A stretch of beta strands, the helical segment beside it and a few neighboring loops make up the surface that this 69-residue minibinder covers on the bacterial ribosomal silencing factor RsfS. Aromatic and aliphatic side chains fill much of the patch, with acidic ones scattered around them. Nothing here was measured at the bench: the structures and all effects on binding are computed predictions.

The target sequence: MDSRELALKLARLIEEKKGEELVIIDVRGRASYTDFILICSARSARHVQGLAEFIESEAAREGIHPLSVEGLTQGHWVVMDYEDAVVHIFYEPVRKVYDLEGLWSEAPRLEIEEGKA

The starting binder: SREEFIRMLKDFIDVLKKVKNDKDAEKLRKFLENLLKAMENGVDELRVGLVKRILNSDEYKELVEKGKQ

Predicted complex (target, then binder):
């Protein structure tokens, strides 16, 4: 599966489970550790955990598995490393603490509707 | 361990402070400082995997080497 297609699939799962303020950052040509970074917010630690579990379960049905999932126990910041795409799920107040988006402030963003072919 | 990860973050932050006039080094340093601050405020789970992948990527590995010179 091509990395853009993977990122959009993960993004649709996030939207289906009501992830908020979704941003898809295209870091191809800017970082070698991944192609796309997805960042979203959730309303509670339980919602963060529910999002992560939903994504992992649904992606697994298509044979898509993460290298690692970090932060699930606390549910404040979950990182799901899918190699060519990395998903970040923040409990809403925690998102600005890390300013992860600032690391990639100059990278282009991808819109889900732009994935329609 | 938690203490070893915190020490690693502090070491990389110090190295990146030595890289002058490099926006990517500044952005990475700020991200690591934010991570360190959160850990000092009680975040228990480590993001070792994420941090290792970022810092071992070719472009960021080069920034770290510049800071050691």
């Amino acid at each position: 599966m091509d990395s853009r297609e993977l990122a959009l699939k993960l993004a649709r799962l996030i939207e289906e489970k009501k992830g908020e303020e979704l941003v898809i950052i295209d870091v191809r040509g800017r970082a070698s550790y991944t192609d796309f970074i997805l960042i979203c917010s959730a309303r509670s630690a339980r919602h963060v955990q529910g999002l992560a579990e939903f994504i992992e379960s649904e992606a697994a049905r298509e044979g898509i598995h993460p290298l690692s999932v970090e932060g699930l126990t606390q549910g404040h910041w979950v990182v799901m490393d899918y190699e060519d795409a990395v998903v970040h799920i923040f409990y809403e107040p925690v998102r600005k603490v890390y300013d992860l988006e600032g690391l990639w402030s100059e990278a282009p963003r991808l819109e889900i509707e732009e994935g329609k072919a | 361990s938690r203490e070893e990860f915190i020490r690693m973050l502090k070491d990389f932050i110090d190295v990146l402070k030595k890289v002058k006039n490099d926006k990517d080094a500044e952005k990475l340093r700020k991200f690591l400082e934010n991570l360190l601050k959160a850990m000092e405020n009680g975040v228990d789970e480590l993001r070792v995997g994420l941090v290792k992948r970022i810092l071992n990527s070719d472009e960021y590995k080069e920034l770290v080497e510049k800071g050691k010179q």

In the starting model, the binder's second helix lies across target Trp77, Tyr98, Leu100 and Leu103. A loop then leads into the third helix, whose first backbone groups hydrogen-bond to target Glu70. Farther along, the binder reaches target Asp81, Tyr33 and Ser32. Each step mutates the binder and compares the result with the parent sequence, meaning the best design up to that point.

Is the Leu46Val variant predicted to bind more tightly than the parent sequence? No, binding is essentially unchanged. This loop leucine only grazes target Glu70, and the shorter valine makes no lasting contact, so little seems to be at stake. Leu46 stays.

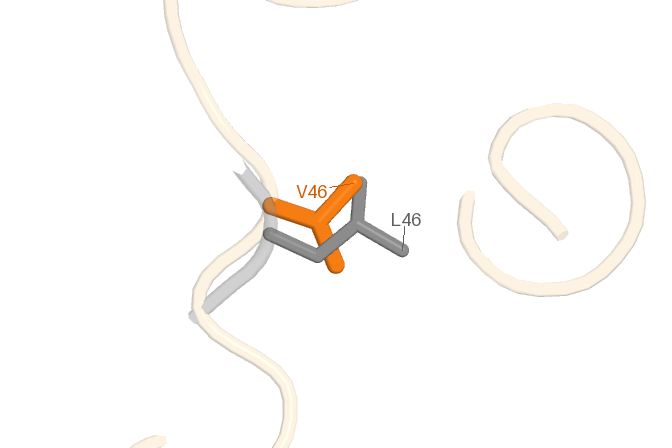
Leu46Val, with no target residue near enough to draw; close-ups show the old side chain in gray, the new one in orange and target residues in blue. Dashes in these pictures mark polar contacts in a single prediction; the text goes by what most predictions agree on, which may be fewer bonds.

Is predicted binding lost with Glu45Asn? No, it's preserved. The loop glutamate rests against target Gly71, whereas asparagine lies against Trp77 and Tyr98. Dropping the charge and changing partners appears to be an even trade, and the parent sequence stands.

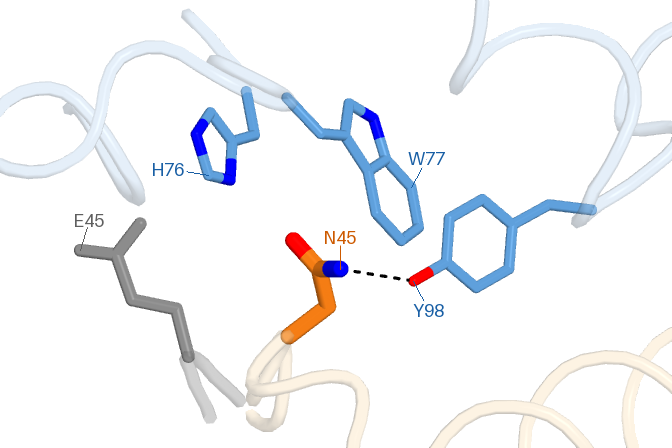
Glu45Asn near target His76, Trp77 and Tyr98, with the old binder laid onto the new pose.

Would Asn34Tyr, Arg47Val and Asp58Gly together make modelled binding worse or better? Much worse, and they are dropped. In the parent sequence, Asn34 and Arg47 hydrogen-bond to the target backbone at Tyr98 and Trp77 respectively, while Asp58 brushes target Ser32. The variant cannot be placed reliably on the target, so its contacts are unknown, and no one mutation can be blamed.

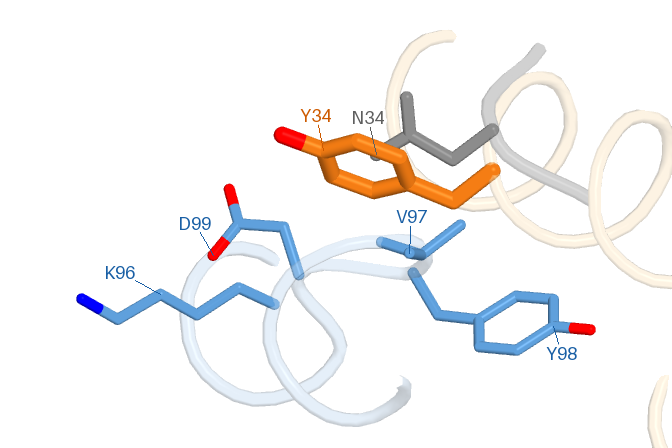
Asn34Tyr near target Lys96, Val97, Tyr98 and Asp99, with the variant laid onto the earlier design's pose.

How should Arg47Pro rank against the parent sequence in predicted binding? Far above it. Arginine lies against target Glu70 and Trp77 and hydrogen-bonds to the Trp77 backbone. Proline gives up that bond, keeps both neighbors and adds target Val79, while binder Leu46 settles against target Trp77 and Tyr98. Proline's ring restricts the backbone, so it plausibly holds the loop in a binding shape just before the third helix. This variant becomes the parent sequence.

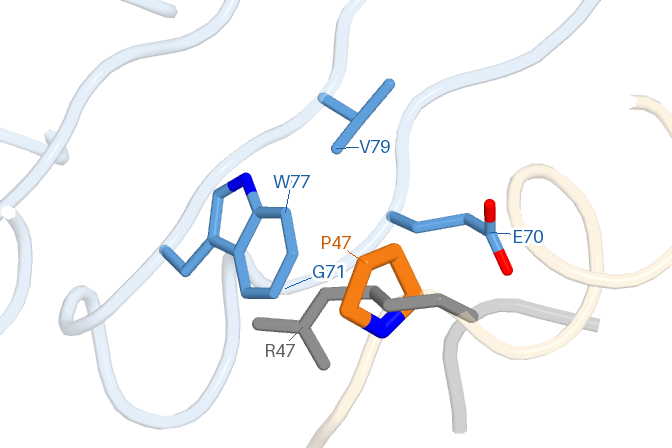
Arg47Pro beside target Glu70, Gly71, Trp77 and Val79.

Is it true that Leu35Ile would leave predicted binding unaffected? Yes, essentially. From the second helix, leucine touches target Trp77 and Tyr98, while isoleucine reaches only Tyr98. A hydrophobic side chain of the same size seems to serve equally well, and Leu35 stays.

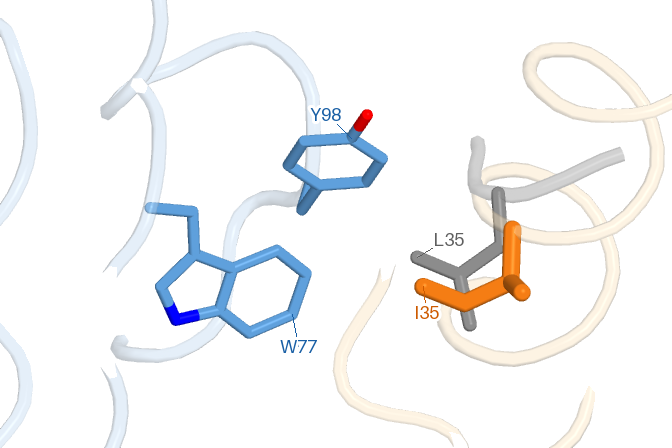
Leu35Ile beside target Trp77 and Tyr98.

Does the Phe31Ala variant bind more tightly in the model? No, binding is far weaker. Phe31, on the second helix, nestles among target Trp77, Leu100 and Leu103, and with alanine no dependable bound arrangement emerges. A methyl group probably cannot cover the hydrophobic surface that the ring buries. Phe31 is kept.

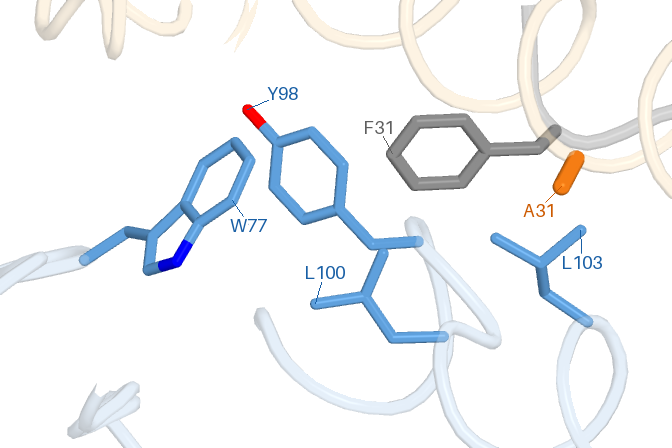
Phe31Ala with target Trp77, Tyr98, Leu100 and Leu103.

Is binding lost with Phe5Leu, Asn34Arg and Pro47Arg? Yes, predicted binding declines sharply, and the set is discarded. Position 5, in the first helix, has no steady target contact either way. Arg34 still touches target Tyr98 but loses asparagine's hydrogen bond to its backbone. Arg47 keeps proline's neighbors and bonds to the target Trp77 backbone again. Given the earlier single swap, losing proline is a likely cause, though the other mutations may contribute.

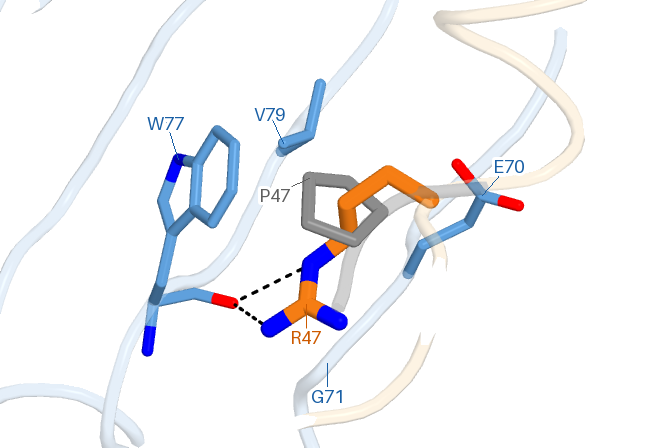
Pro47Arg beside target Glu70, Gly71, Trp77 and Val79.

Would Glu45Gly be expected to make binding worse or better? Neither. In this parent sequence, the glutamate lies along target Gly71, Thr73 and Gln74, hydrogen-bonding to the backbone of the last two. Glycine only skims the surface. Such polar contacts may be worth little because water competes for them. Glu45 remains.

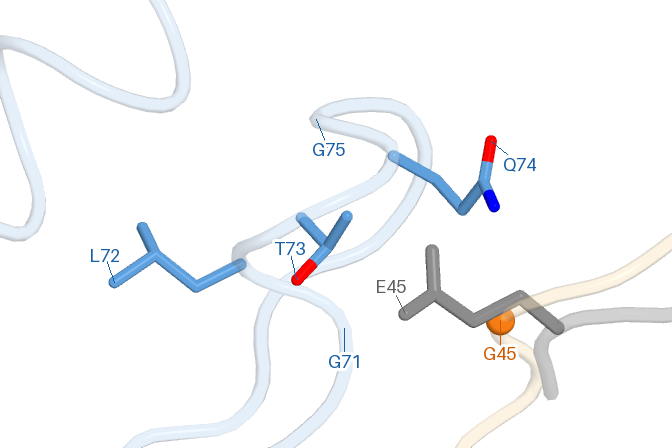
Glu45Gly next to the target stretch from Gly71 to Gly75.

Where does Arg53Lys rank against the parent sequence in computed binding? Above it, so it becomes the new parent sequence. From the third helix, both side chains lean on target Tyr33 and form a salt bridge with Asp81, though lysine lacks arginine's hydrogen bond to the Tyr33 backbone. Elsewhere, binder Phe31 gains contact with target Tyr98, and binder Asn34 bonds to the backbone of target Val97. The slimmer lysine may let the binder seat better, but its own contacts don't explain the gain.

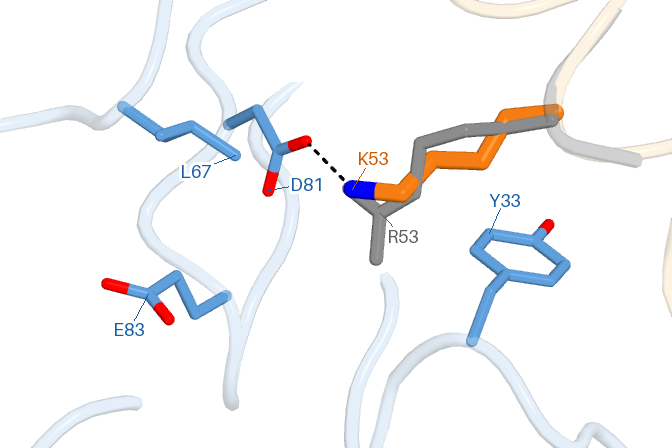
Arg53Lys with target Tyr33, Leu67, Asp81 and Glu83.

Would Asp58Lys leave modelled binding unaffected? Yes, essentially. This residue in the fourth helix hydrogen-bonds to target Ser32 through its backbone. Lysine loses aspartate's snug contact with that serine but keeps the bond, which may be why reversing the charge matters so little. Asp58 stays.

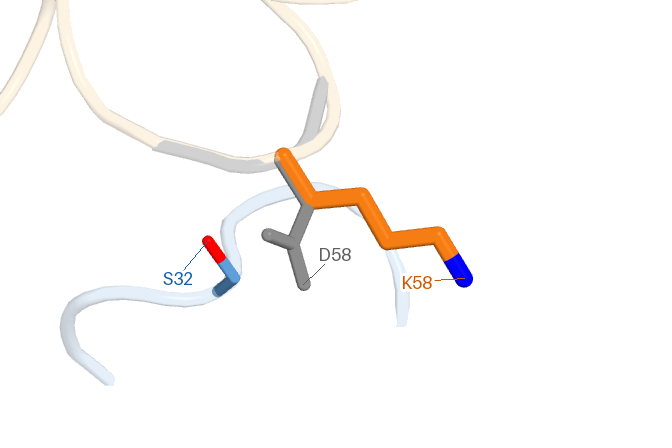
Asp58Lys beside target Ser32.

With Lys53 now in the binder, is Glu45Gly predicted to tighten binding? No, it is essentially unchanged. Glycine gives up the glutamate's hydrogen bonds to target Thr73 and Gln74, and binder Asp44 loses its bond to target Gln74. Again these contacts look dispensable, and the parent sequence stands.

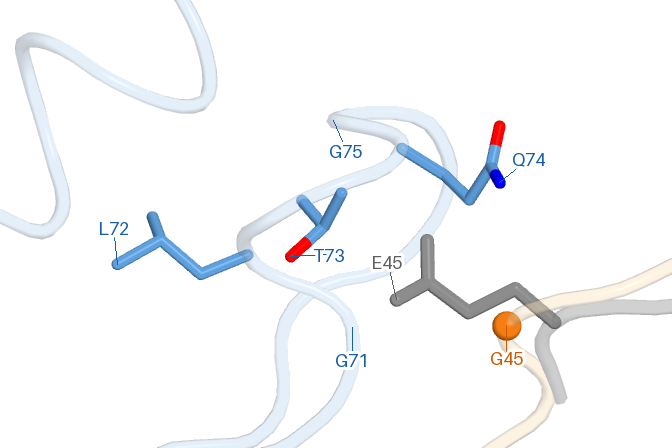
Glu45Gly with target Gly71, Thr73 and Gln74.

Is computed binding lost with Asn34Arg, Pro47Arg and Lys53Arg? Yes, it falls steeply, and none is kept. Arg34 adds a salt bridge to target Asp99, and Arg53 adds hydrogen bonds to the target backbone at Tyr33 and Glu83. Arg47 bonds to target Trp77 but loses proline's contacts with Glu70 and Val79. The new polar links apparently cannot offset undoing two favorable mutations, although each mutation's share is unknown.

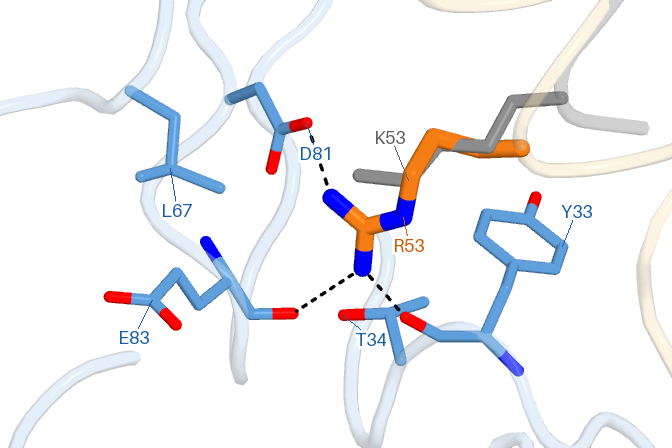
Lys53Arg with target Tyr33, Thr34, Leu67, Asp81 and Glu83.

Would Leu35Ile make the current parent sequence worse or better at binding? Neither, the model predicts. As before, isoleucine holds on to target Tyr98 and lets go of Trp77, suggesting some latitude in side-chain shape here. The mutation is not carried forward.

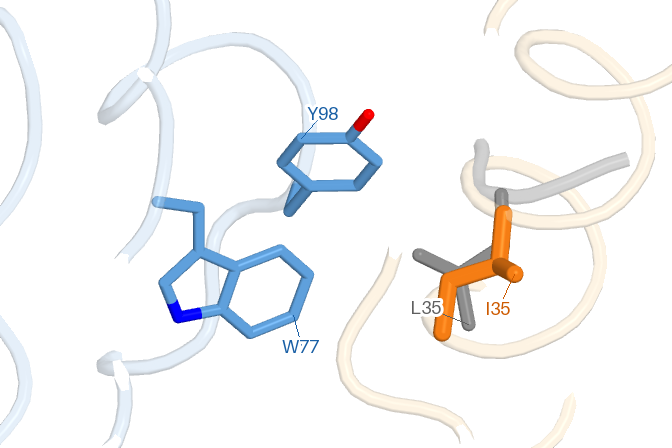
Leu35Ile with target Trp77 and Tyr98.

How should Pro47Lys rank in predicted binding? Far below the parent sequence. Lysine touches target Glu70, Trp77 and Val79, just as proline does, and even adds a hydrogen bond to the Trp77 backbone. Those contacts don't explain the drop, which fits the idea that proline matters for the shape of the loop. Pro47 stays.

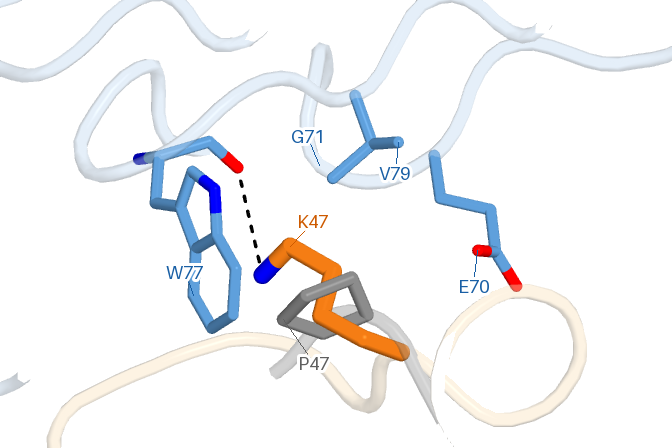
Pro47Lys beside target Glu70, Gly71, Trp77 and Val79.

Is it true that Lys27Glu would leave binding unaffected? Yes, the prediction hardly moves. Lysine, on the second helix, lies against target Leu103 and hydrogen-bonds to Ser105, while glutamate makes only glancing contact with Gly102 and Leu103. This edge of the interface seems tolerant of either charge, and Lys27 remains.

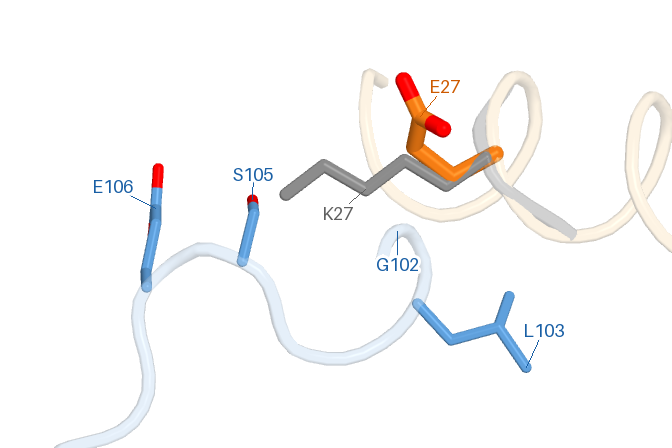
Lys27Glu near target Gly102, Leu103, Ser105 and Glu106.

Does a variant with Pro47Gly, Leu50Phe and Asp58Glu bind more tightly? No, predicted binding is far weaker, and the parent sequence stands. Gly47 scarcely reaches proline's partners, and Glu58 loses the backbone bond to target Ser32. In the third helix, Phe50 keeps leucine's contacts with target Glu70, Val79 and His88 and adds Tyr33, Val86 and Trp104. A floppier loop could be responsible, as could crowding by the larger ring, but this step cannot separate the mutations.

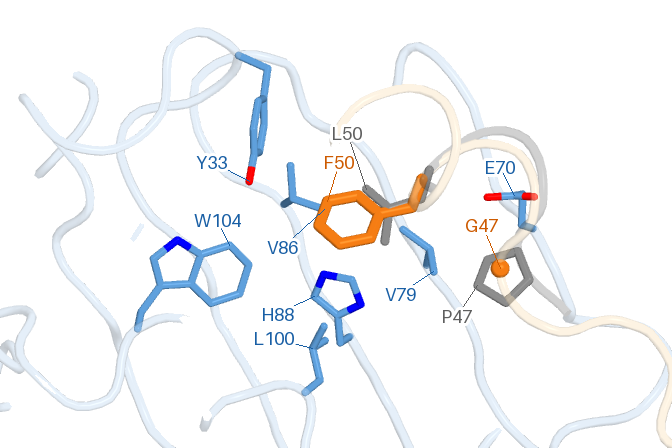
Leu50Phe and Pro47Gly with target Tyr33, Glu70, Val79, Val86, His88, Leu100 and Trp104.

Is modelled binding lost with Pro47Trp? Yes, by a wide margin. Tryptophan touches target Trp77 and Val79 and bonds to the Trp77 backbone, but leaves Glu70, and binder Leu46 comes away from target Trp77. Hydrophobic bulk seems no substitute for proline's constrained backbone, so Pro47 is kept.

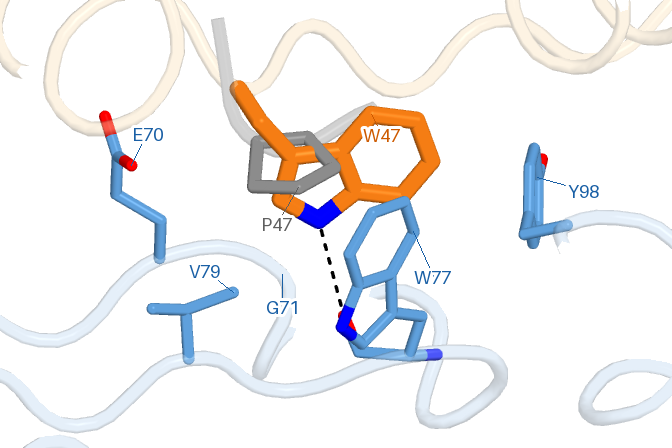
Pro47Trp with target Glu70, Gly71, Trp77, Val79 and Tyr98.

Would Phe12Ala, Leu35Ile and Glu45Gly together make predicted binding worse or better? Much better, and all three enter the parent sequence. Position 12, in the first helix, has no lasting target contact before or after. Ile35 this time keeps both target Trp77 and Tyr98, while Gly45 sheds the bonds to target Thr73 and Gln74. The contacts don't account for the gain. Since Leu35Ile and Glu45Gly are each neutral alone, Phe12Ala may help by changing how the binder's helices fit together, but it is never tested alone and the combination may be what counts.

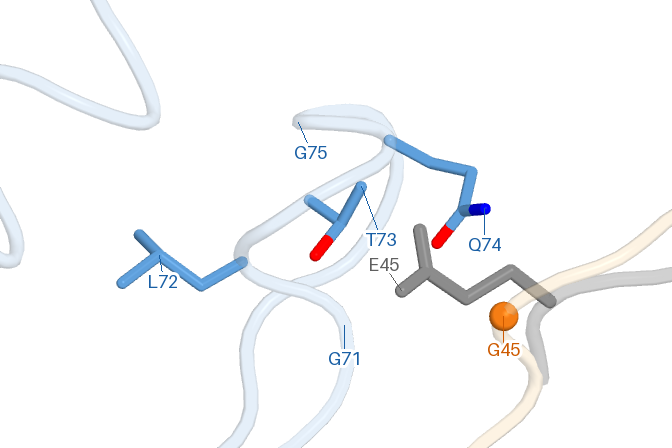
Glu45Gly alongside target residues Gly71 to Gly75.

How does Gly45Leu rank against the parent sequence in computed binding? Below it, so Gly45 stays. Glycine brushes target Gly71, Gln74 and Trp77, whereas leucine finds no steady partner. Binder Pro47 also slips off target Glu70, and binder Leu50 trades target Val79 for Trp77. Glutamate, asparagine and glycine fare alike in earlier parent sequences, so perhaps this loop is less comfortable with a bulky hydrophobic residue.

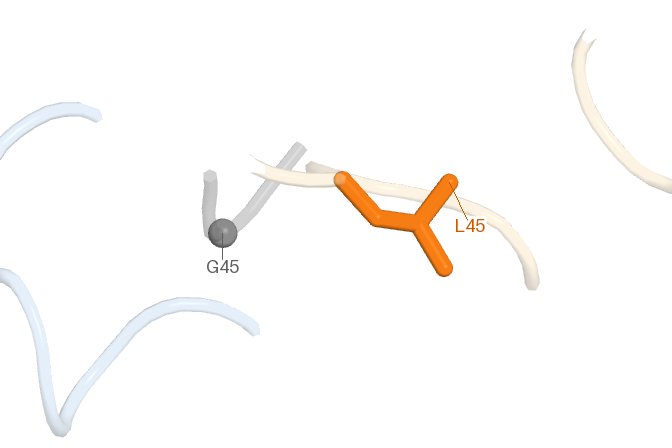
Gly45Leu, with the old binder laid onto the new pose and no target residue near enough to draw.

The best design overall carries Phe12Ala, Leu35Ile, Glu45Gly, Arg47Pro and Arg53Lys. It is predicted to bind far better than the starting binder, and its interface is modelled with confidence.

Its sequence: SREEFIRMLKDAIDVLKKVKNDKDAEKLRKFLENILKAMENGVDGLPVGLVKKILNSDEYKELVEKGKQ

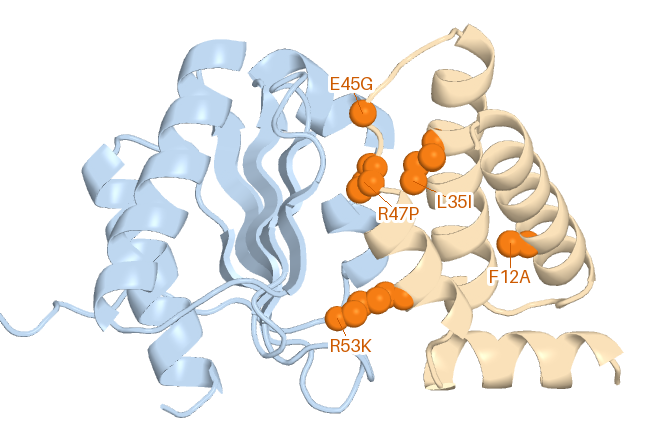
The final complex, with the target in pale blue, the binder in pale orange and side chains that differ from the start as orange spheres.

So what does RsfS want from a binder? The predictions favor hydrophobic cover for target Trp77, Tyr98, Leu100 and Leu103, centered on a large ring at binder position 31 and supported by leucine or isoleucine at 35. They strongly favor proline at 47, against target Glu70, Trp77 and Val79, just ahead of the backbone hydrogen bonds from binder residues 48 to 50 to target Glu70. At binder position 53, lysine is preferred to arginine for meeting target Tyr33 and Asp81. Alanine at 12, away from the interface, is favored in company with Ile35 and Gly45.

Binder positions 27 and 58 tolerate a reversed charge, and 45 accepts glycine or the polar residues tried. What the predictions warn against is shrinking Phe31 to alanine, putting leucine at 45, and replacing Pro47 with a long or bulky side chain, even one that offers an extra hydrogen bond.